# Mutating a nanobody against the Rickettsia protein RPR_04990

The target was RPR_04990, a UPF0235 family protein from Rickettsia peacockii, and the binder was a nanobody (VHH).

Target sequence: MDKFYNYNSSSHQALLSFKVKPNSKQNLISNFVIINNIPYLKLSIKAIPEQGKANEEIINYLAKEWKLSRSNIEIIKGHTHSLKTILIKNINEDYLNWIINSYIK

Starting nanobody: EVQLVESGGGLVQPGRSLTLSCAASGFTGGAIGSGWYRQAPGKQRELVAAIVNERTFYIDSVRGRFTISRDNAKNSIYLQMNSLRPEDTALYYCARFRPGDDDTPPEIYWGQGTQVTVSS

Co-folded model of the target and the binder:
């Protein structure tokens, strides 16, 4: 079973998998779900699934929620799909580990 | 200069309680994450509990027994440790994160540690 995230210590970057539900009542990160043995962090986003709007709101929400710079958050896969891969740059593994563990019950 | 000072450790009997405190000096404003690590003799340091972005985390062995809390006005965090067991014996460290920016990741600061010993 893979870790809840992939971290590259030489580049100080992480890859995270999200399952996104747009057009929701609120922006909210809830918990992990396992799909085909891959952990996805569930994320509700208020924005409609119009190209660009939901993705921009995801970046803004994660930046605010995790106290990170928006320029260090990039969607790299799944721009038009509910299952997305998000790259986080310029992050210590310890801080990421604290964040991620706060969503594991 | 930023310093984190732990206090409240000691020698206690199993089943008793301790409250650890961690006060910051020279570290004004809120941290984006604050937590407690512990290191038992012969073991690696492990994160025990943390408050990060208004969420809390505990390792399974302390869940239900330990409670992390904070007082932002005093720039302090606490670890209430109830129902202590011999396996909780360790040097307990406070750690806190400051926010980063585009070029600098969030920065962690460490205290020097306070010893907790649970023995009859």
């Amino acid at each position: 079973m893979d870790k809840f995230y992939n971290y590259n210590s030489s580049s100080h970057q992480a890859l995270l998998s999200f399952k996104v539900k747009p057009n929701s009542k609120q922006n909210l990160i809830s918990n992990f779900v396992i799909i085909n043995n891959i952990p996805y962090l569930k994320l509700s986003i208020k924005a409609i699934p119009e190209q660009g709007k939901a993705n921009e709101e995801i970046i803004n929400y994660l930046a605010k929620e995790w106290k990170l710079s928006r320029s260090n958050i990039e969607i790299i896969k799944g721009h038009t799909h509910s299952l997305k891969t998000i790259l986080i740059k310029n992050i210590n593994e310890d801080y990421l580990n604290w964040i991620i563990n706060s969503y594991i019950k | 200069e930023v310093q984190l000072v732990e206090s409240g450790g000691g020698l206690v009997q199993p089943g008793r309680s301790l409250t650890l405190s961690c006060a910051a000096s020279g570290f004004t404003g809120g941290a984006i994450g604050s937590g407690w690590y512990r290191q038992a003799p012969g073991k690696q340091r492990e994160l025990v509990a943390a408050i990060v972005n208004e969420r809390t985390f505990y390792i399974d062995s302390v869940r239900g027994r330990f409670t992390i809390s904070r007082d932002n006005a005093k720039n302090s965090i606490y670890l209430q440790m109830n129902s202590l067991r011999p396996e909780d014996t360790a040097l307990y460290y406070c750690a806190r994160f400051r926010p980063g920016d585009d070029d600098t990741p969030p920065e962690i600061y460490w205290g020097q540690g306070t010893q907790v010993t649970v023995s009859s």

Residues are numbered sequentially along each chain, without an antibody numbering scheme. The site combined a helical face of the target, from Asp94 to Tyr103, with nearby stretches spanning Glu65 to Asn72 and Asn90 to Asn92. Target Trp98 lay among the nanobody's Tyr37, Leu47, Ala50, Val52, Ala95 and Phe97. All structures and binding effects here are model predictions, and experiments might show otherwise.

## Step 1: I32S+R55L+F97V

In the starting design, Ile32 of CDR1 rested against target Lys67 and Tyr95. Arg55 of CDR2 hydrogen-bonded to target Ser102 and lay against Tyr103, while Phe97 of CDR3 covered target Asn92, Asp94, Tyr95 and Trp98.

Replacing them brought a large predicted loss, and the variant could not be placed reliably on the target. Smaller side chains at 32 and 97 probably gave up packing, and a leucine side chain cannot donate hydrogen bonds as arginine does.

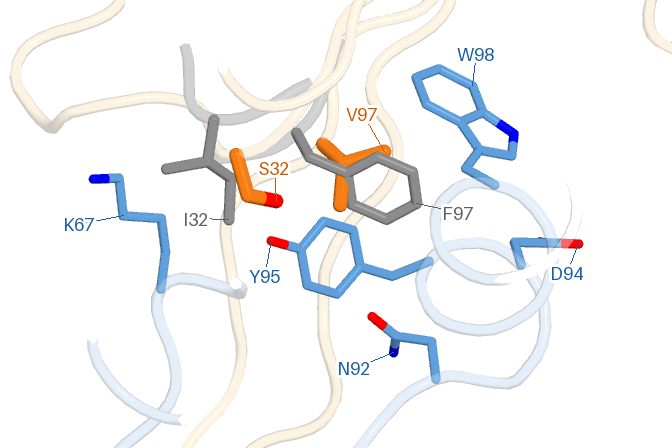
F97V and I32S overlaid on the earlier pose near target Lys67, Tyr95 and Trp98, with old side chains gray, new ones orange and target residues blue. Here and below, any dashes link polar atoms that lie close in one sampled model; some don't hold up in repeat predictions, and the text doesn't count them.

## Step 2: V52N+N53I+F57Y

These mutations all fell in CDR2, where Val52 touched target Tyr95, Trp98 and Ile99, Asn53 hydrogen-bonded to the backbone of target Glu65, and Phe57 met target Asn101.

The combination was predicted to destabilize the complex severely and was dropped. No dependable pose emerged, but placing polar asparagine against a hydrophobic patch was a plausible cost.

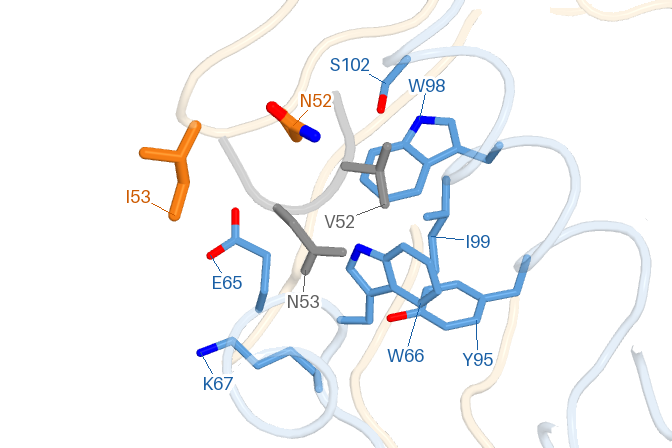
V52N and N53I beside target Glu65, Tyr95, Trp98 and Ile99.

## Step 3: S34I+V52I+R55Q

Ser34 of CDR1, which only grazed target Trp98, became isoleucine, as did Val52 on the hydrophobic patch. Glutamine replaced Arg55 opposite target Ser102 and Tyr103.

This set was computed to be highly unfavorable and left the binding geometry uncertain. Crowding near target Trp98 or the shorter reach of glutamine could have been responsible.

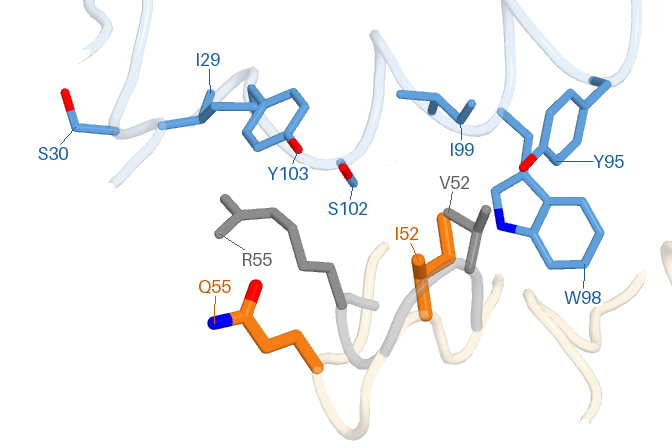
V52I and R55Q with target Trp98, Ile99, Ser102 and Tyr103.

## Step 4: G35Y+P106M+E107Q

Gly35 of CDR1 made marginal contact with target Trp98. In CDR3, Pro106 leaned on target Tyr95, and Glu107 brushed target Asn92.

A large predicted loss followed, with no trustworthy model of the complex. Glycine often occupies places with little room, so tyrosine may not have fitted, although the CDR3 mutations could also have contributed.

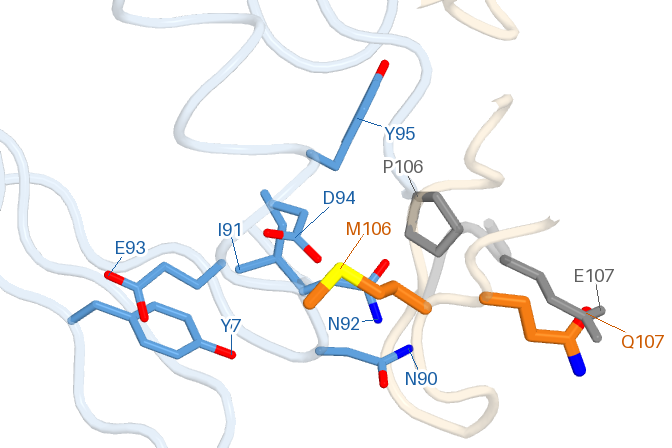
P106M and E107Q superimposed on the earlier pose near target Asn92 and Tyr95.

## Step 5: I32T+R55S+F57K

Threonine replaced Ile32 beside target Lys67 and Tyr95, serine replaced Arg55 beside target Ser102 and Tyr103, and lysine replaced Phe57 beside target Asn101.

The mutations were predicted to be very damaging, and the starting design remained the running best. New contacts could not be assigned. As in steps 1 and 3, removing Arg55 was a possible cause, here compounded by a loss of nonpolar surface.

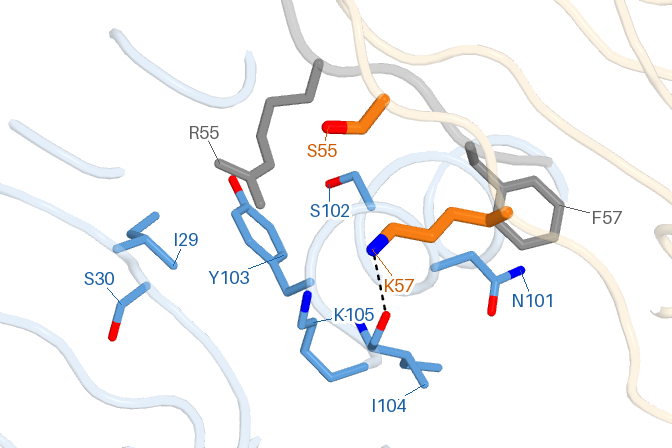
F57K and R55S facing target Asn101, Ser102 and Tyr103.

## Step 6: V52W+F57S+P106Q

Val52, on target Tyr95, Trp98 and Ile99, was enlarged to tryptophan. Phe57, on target Asn101, became serine, and Pro106, on target Tyr95, became glutamine.

The set was predicted to be tolerated, with no clear advantage, and was not adopted. Trp52 contacted target Trp66, Tyr95 and Ile99 and hydrogen-bonded to Tyr95, while Ser57 still met target Asn101. Gln106 stayed on target Tyr95 and formed backbone-mediated hydrogen bonds with target Asn92. Nearby, binder Pro105 reached target His12, and binder Asp101 lost its backbone bond to target Asn90. Gains and losses may have balanced, and position 52 apparently had room for a large aromatic ring.

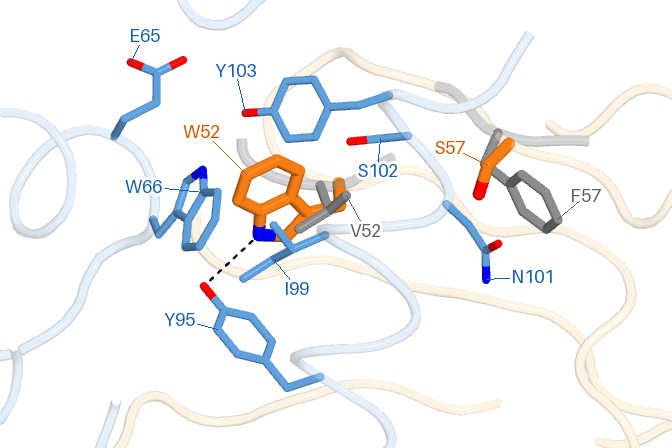
V52W and F57S among target Trp66, Tyr95, Ile99 and Asn101.

## Step 7: S34E+N53I+D103T

Binder Ser34 and Asp103 lay at the fringes of target Trp98 and Asn90, respectively, while Asn53 held its hydrogen bond to the backbone of target Glu65.

Mutating them together gave a predicted gain, and this variant became the running best. Ile53 settled against target Trp66 and Lys67, whereas Glu34 and Thr103 remained peripheral. Binder Asp102 lost its bond to target Ser71, and Pro105 lost contact with target Asn92. Isoleucine plausibly suited the tryptophan ring and the aliphatic part of the lysine, but its contribution was not isolated, and it had not rescued step 2.

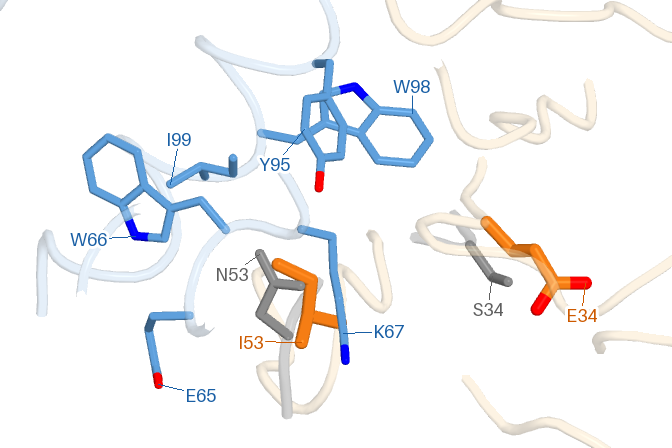
N53I and S34E near target Glu65, Trp66, Lys67 and Trp98.

## Step 8: I32L+G35F+T104D

On the new running best, leucine replaced Ile32 against target Lys67 and Tyr95. Gly35 and CDR3 Thr104, which skimmed target Trp98 and Asn90 respectively, became phenylalanine and aspartate.

The result was computed to be strongly unfavorable, and no reliable pose was found. The parallel with step 4 suggested that an aromatic ring fits poorly at position 35.

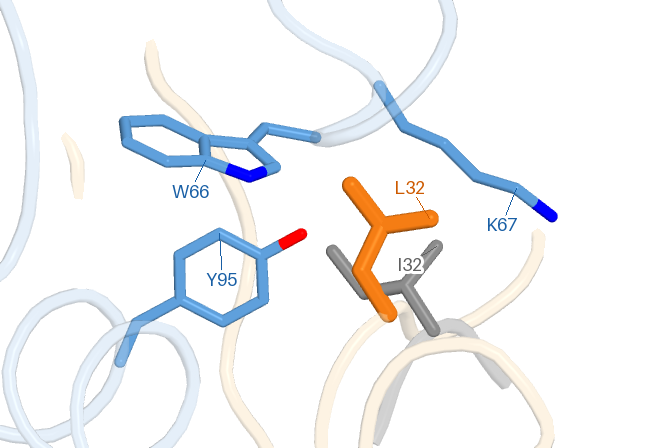
I32L alongside target Trp66, Lys67 and Tyr95.

## Step 9: I53W+R55Y+P105I

Aromatic residues replaced Ile53, on target Trp66 and Lys67, and Arg55, on target Ser102 and Tyr103. Pro105, which lay against target Asn90 and Ile91, became isoleucine.

These mutations were predicted to destabilize the complex greatly, leaving its arrangement unresolved. Added bulk in CDR2, the missing arginine and a less constrained CDR3 were all possible causes.

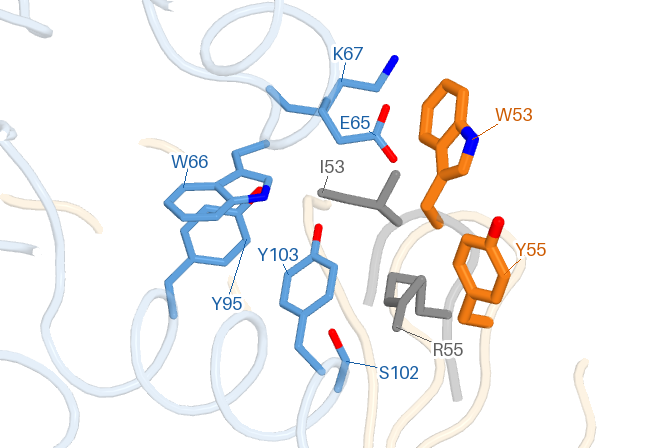
I53W and R55Y laid over the earlier pose with target Trp66, Lys67, Ser102 and Tyr103.

## Step 10: E34S+I53N+P106N

Glu34, at the edge of target Trp98, and Ile53, on target Trp66 and Lys67, reverted to their starting identities. Asparagine replaced Pro106 against target Tyr95.

The computed effect was essentially neutral, so the running best was retained. Asn53 recovered its bond to the backbone of target Glu65, Ser34 stayed marginal, and Asn106 kept contact with target Tyr95. Either the reversions cost little or P106N offset them; the contacts did not settle which.

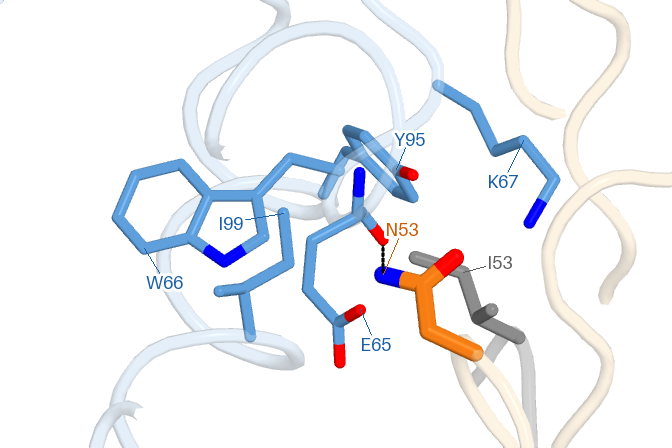
I53N next to target Glu65, Trp66 and Lys67.

## Step 11: R55F+F97Y+I108H

Arg55, the partner of target Ser102, became phenylalanine. Phe97 acquired a hydroxyl amid target Asn92, Asp94, Tyr95 and Trp98, and histidine replaced CDR3 Ile108, which lightly touched target Asn92 and Asp94.

The predicted loss was large, and the variant had no well-defined placement. A phenylalanine side chain could not reproduce arginine's hydrogen bonding, and the hydroxyl at 97 may have been hard to bury.

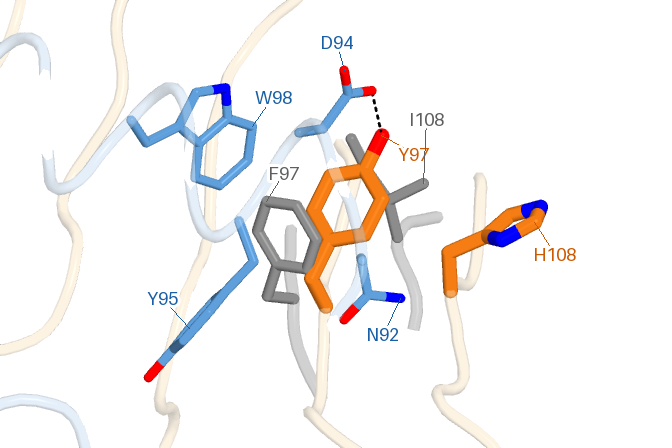
F97Y and I108H with target Asn92, Asp94, Tyr95 and Trp98.

## Step 12: E34S+D102S+P105V

In CDR3, Asp102 hydrogen-bonded to target Ser69 and, through its backbone, to target Asn72 and Asn90. It was mutated along with Pro105, on target Asn90 and Ile91, and Glu34, near target Trp98.

The set was computed to be unfavorable and was discarded. The new serine at binder position 102 bonded through its backbone to target Ser69, Asn72 and Asn90, and Ser34 remained peripheral. Val105 touched target His12, Asn90, Ile91 and Asn92. However, binder Asp101 lost its bond to target Asn90, and Pro106 left target Tyr95. Removing a proline may have disturbed the loop despite valine's broader contact.

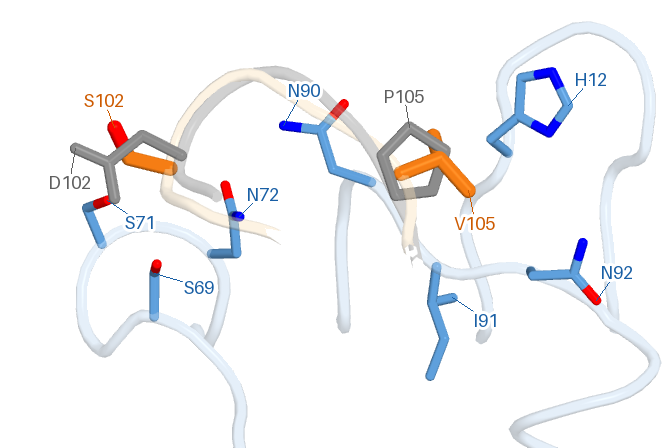
D102S and P105V beside target His12, Ser69, Asn72 and Asn90.

## Step 13: E34D+R55N+D101N

Glu34, bordering target Trp98, was shortened to aspartate. Asparagine replaced both Arg55, on target Ser102 and Tyr103, and CDR3 Asp101, whose backbone bonded to target Asn90.

This combination was predicted to be severely damaging. Binder positions 34 and 101 kept their contacts. Asn55 still hydrogen-bonded to target Ser102 but reached neither that residue's backbone nor target Tyr103. The difference pointed to arginine's length as useful, although altered charge could also have mattered.

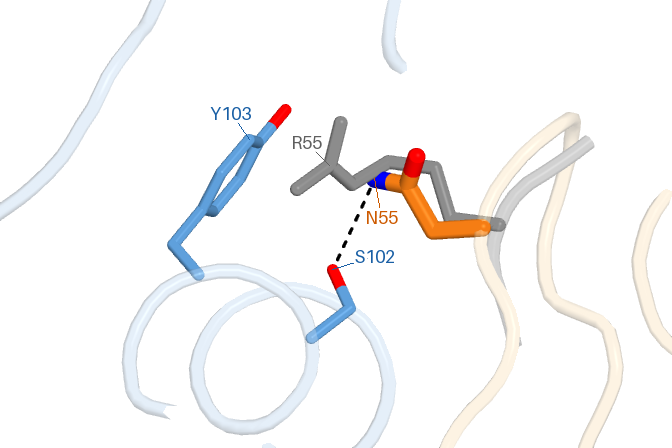
R55N opposite target Ser102 and Tyr103.

## Step 14: G33A+T103D+P106Q

Gly33 of CDR1, scarcely in contact with target Trp98, received a methyl group. Thr103, near target Asn90, reverted to aspartate, and Pro106, on target Tyr95, became glutamine.

The mutations were predicted to stabilize the complex and were carried forward as the running best. Ala33 nestled against target Tyr95 and Trp98, while Asp103 stayed peripheral. As in step 6, Gln106 retained target Tyr95 and made backbone-mediated hydrogen bonds with target Asn92, and binder Asp101 lost its bond to target Asn90. Pro105 gained contact with target His12 and Asn92.

Alanine probably filled a small gap beside the aromatic rings, and glutamine offered hydrogen-bond donors that proline lacks. Neither could be credited alone.

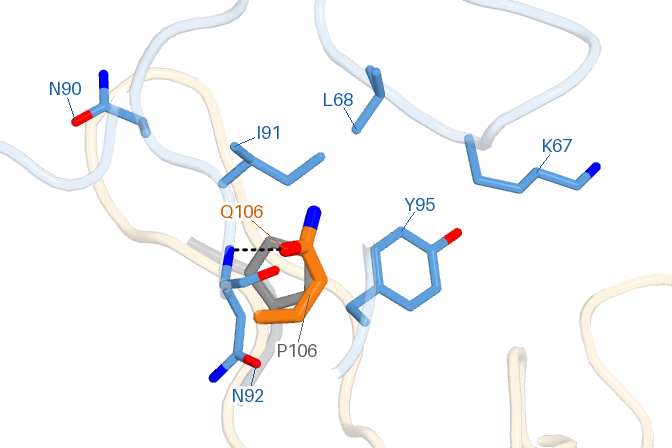
P106Q near target Asn90, Ile91, Asn92 and Tyr95.

## Step 15: E34R+R55L+P105N

Arginine reversed the charge of Glu34 near target Trp98, and leucine replaced Arg55 on target Ser102 and Tyr103. Pro105, now against target His12 and Asn90 to Asn92, became asparagine.

A large predicted loss resulted, without a credible pose. This matched every earlier replacement of Arg55, though the charge reversal and lost proline may have added to it.

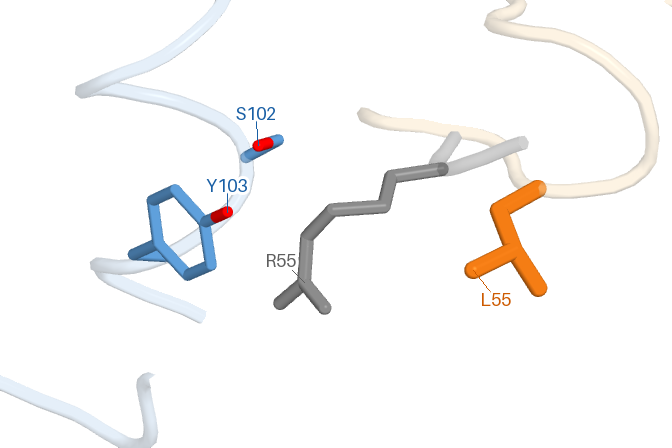
R55L superimposed on the earlier pose beside target Ser102 and Tyr103.

## Step 16: G29S+G30D+D102S

Gly29 and Gly30 of CDR1 had no persistent contact with the target, whereas Asp102 bonded to target Ser69, Asn72 and Asn90.

Their replacement was predicted to be tolerated but did not displace the running best. Binder Ser29 and Asp30 likewise formed no lasting contacts, and the serine at binder position 102 engaged the same partners through its backbone. The carboxylate therefore seemed dispensable, suggesting that D102S was not the main cause of the loss in step 12.

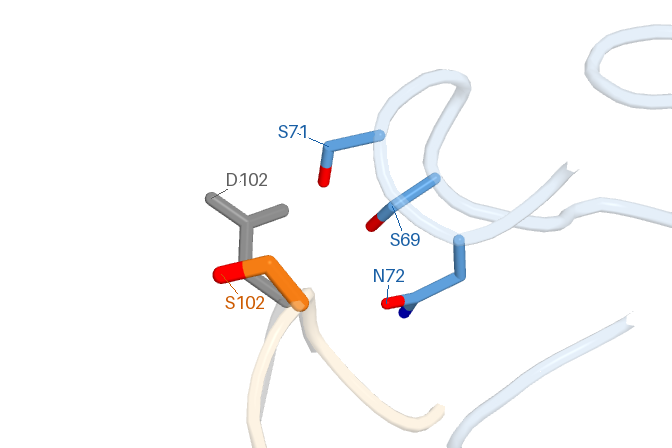
D102S with target Ser69, Ser71 and Asn72.

## The resulting design: G33A+S34E+N53I+P106Q

The best design overall came from step 14. It represented a large predicted gain over the start, and its interface was modelled with moderate confidence.

Final nanobody: EVQLVESGGGLVQPGRSLTLSCAASGFTGGAIAEGWYRQAPGKQRELVAAIVIERTFYIDSVRGRFTISRDNAKNSIYLQMNSLRPEDTALYYCARFRPGDDDTPQEIYWGQGTQVTVSS

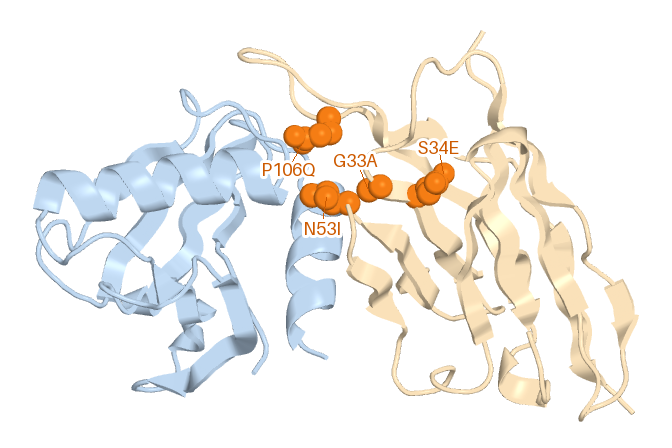
The whole final complex, with the target pale blue, the binder pale orange and side chains that differ from the start shown as orange spheres.

## What the predictions favored

The predictions favored a largely hydrophobic enclosure for target Tyr95 and Trp98, built from binder Ile32, Ala33, Tyr37, Leu47, Ala50, Val52, Ala95 and Phe97, with Tyr37 also hydrogen-bonding to Trp98. Beside it, they favored the long, hydrogen-bonding Arg55 against target Ser102 and Tyr103. Isoleucine at 53 suited target Trp66 and Lys67, although asparagine remained workable.

In CDR3, the preferred arrangement had backbone hydrogen bonds from position 102 to the target loops, proline at 105, and glutamine at 106 engaging target Asn92. Binder positions 29, 30, 57 and 102 accepted small polar residues, and position 52 accepted tryptophan.

Because mutations were always made in groups, the liabilities remain inferences. The predictions weighed most consistently against replacing Arg55. They also disfavored variants that put an aromatic ring at 35 or asparagine at 52, or that substituted Ile32, Phe97 or Pro105.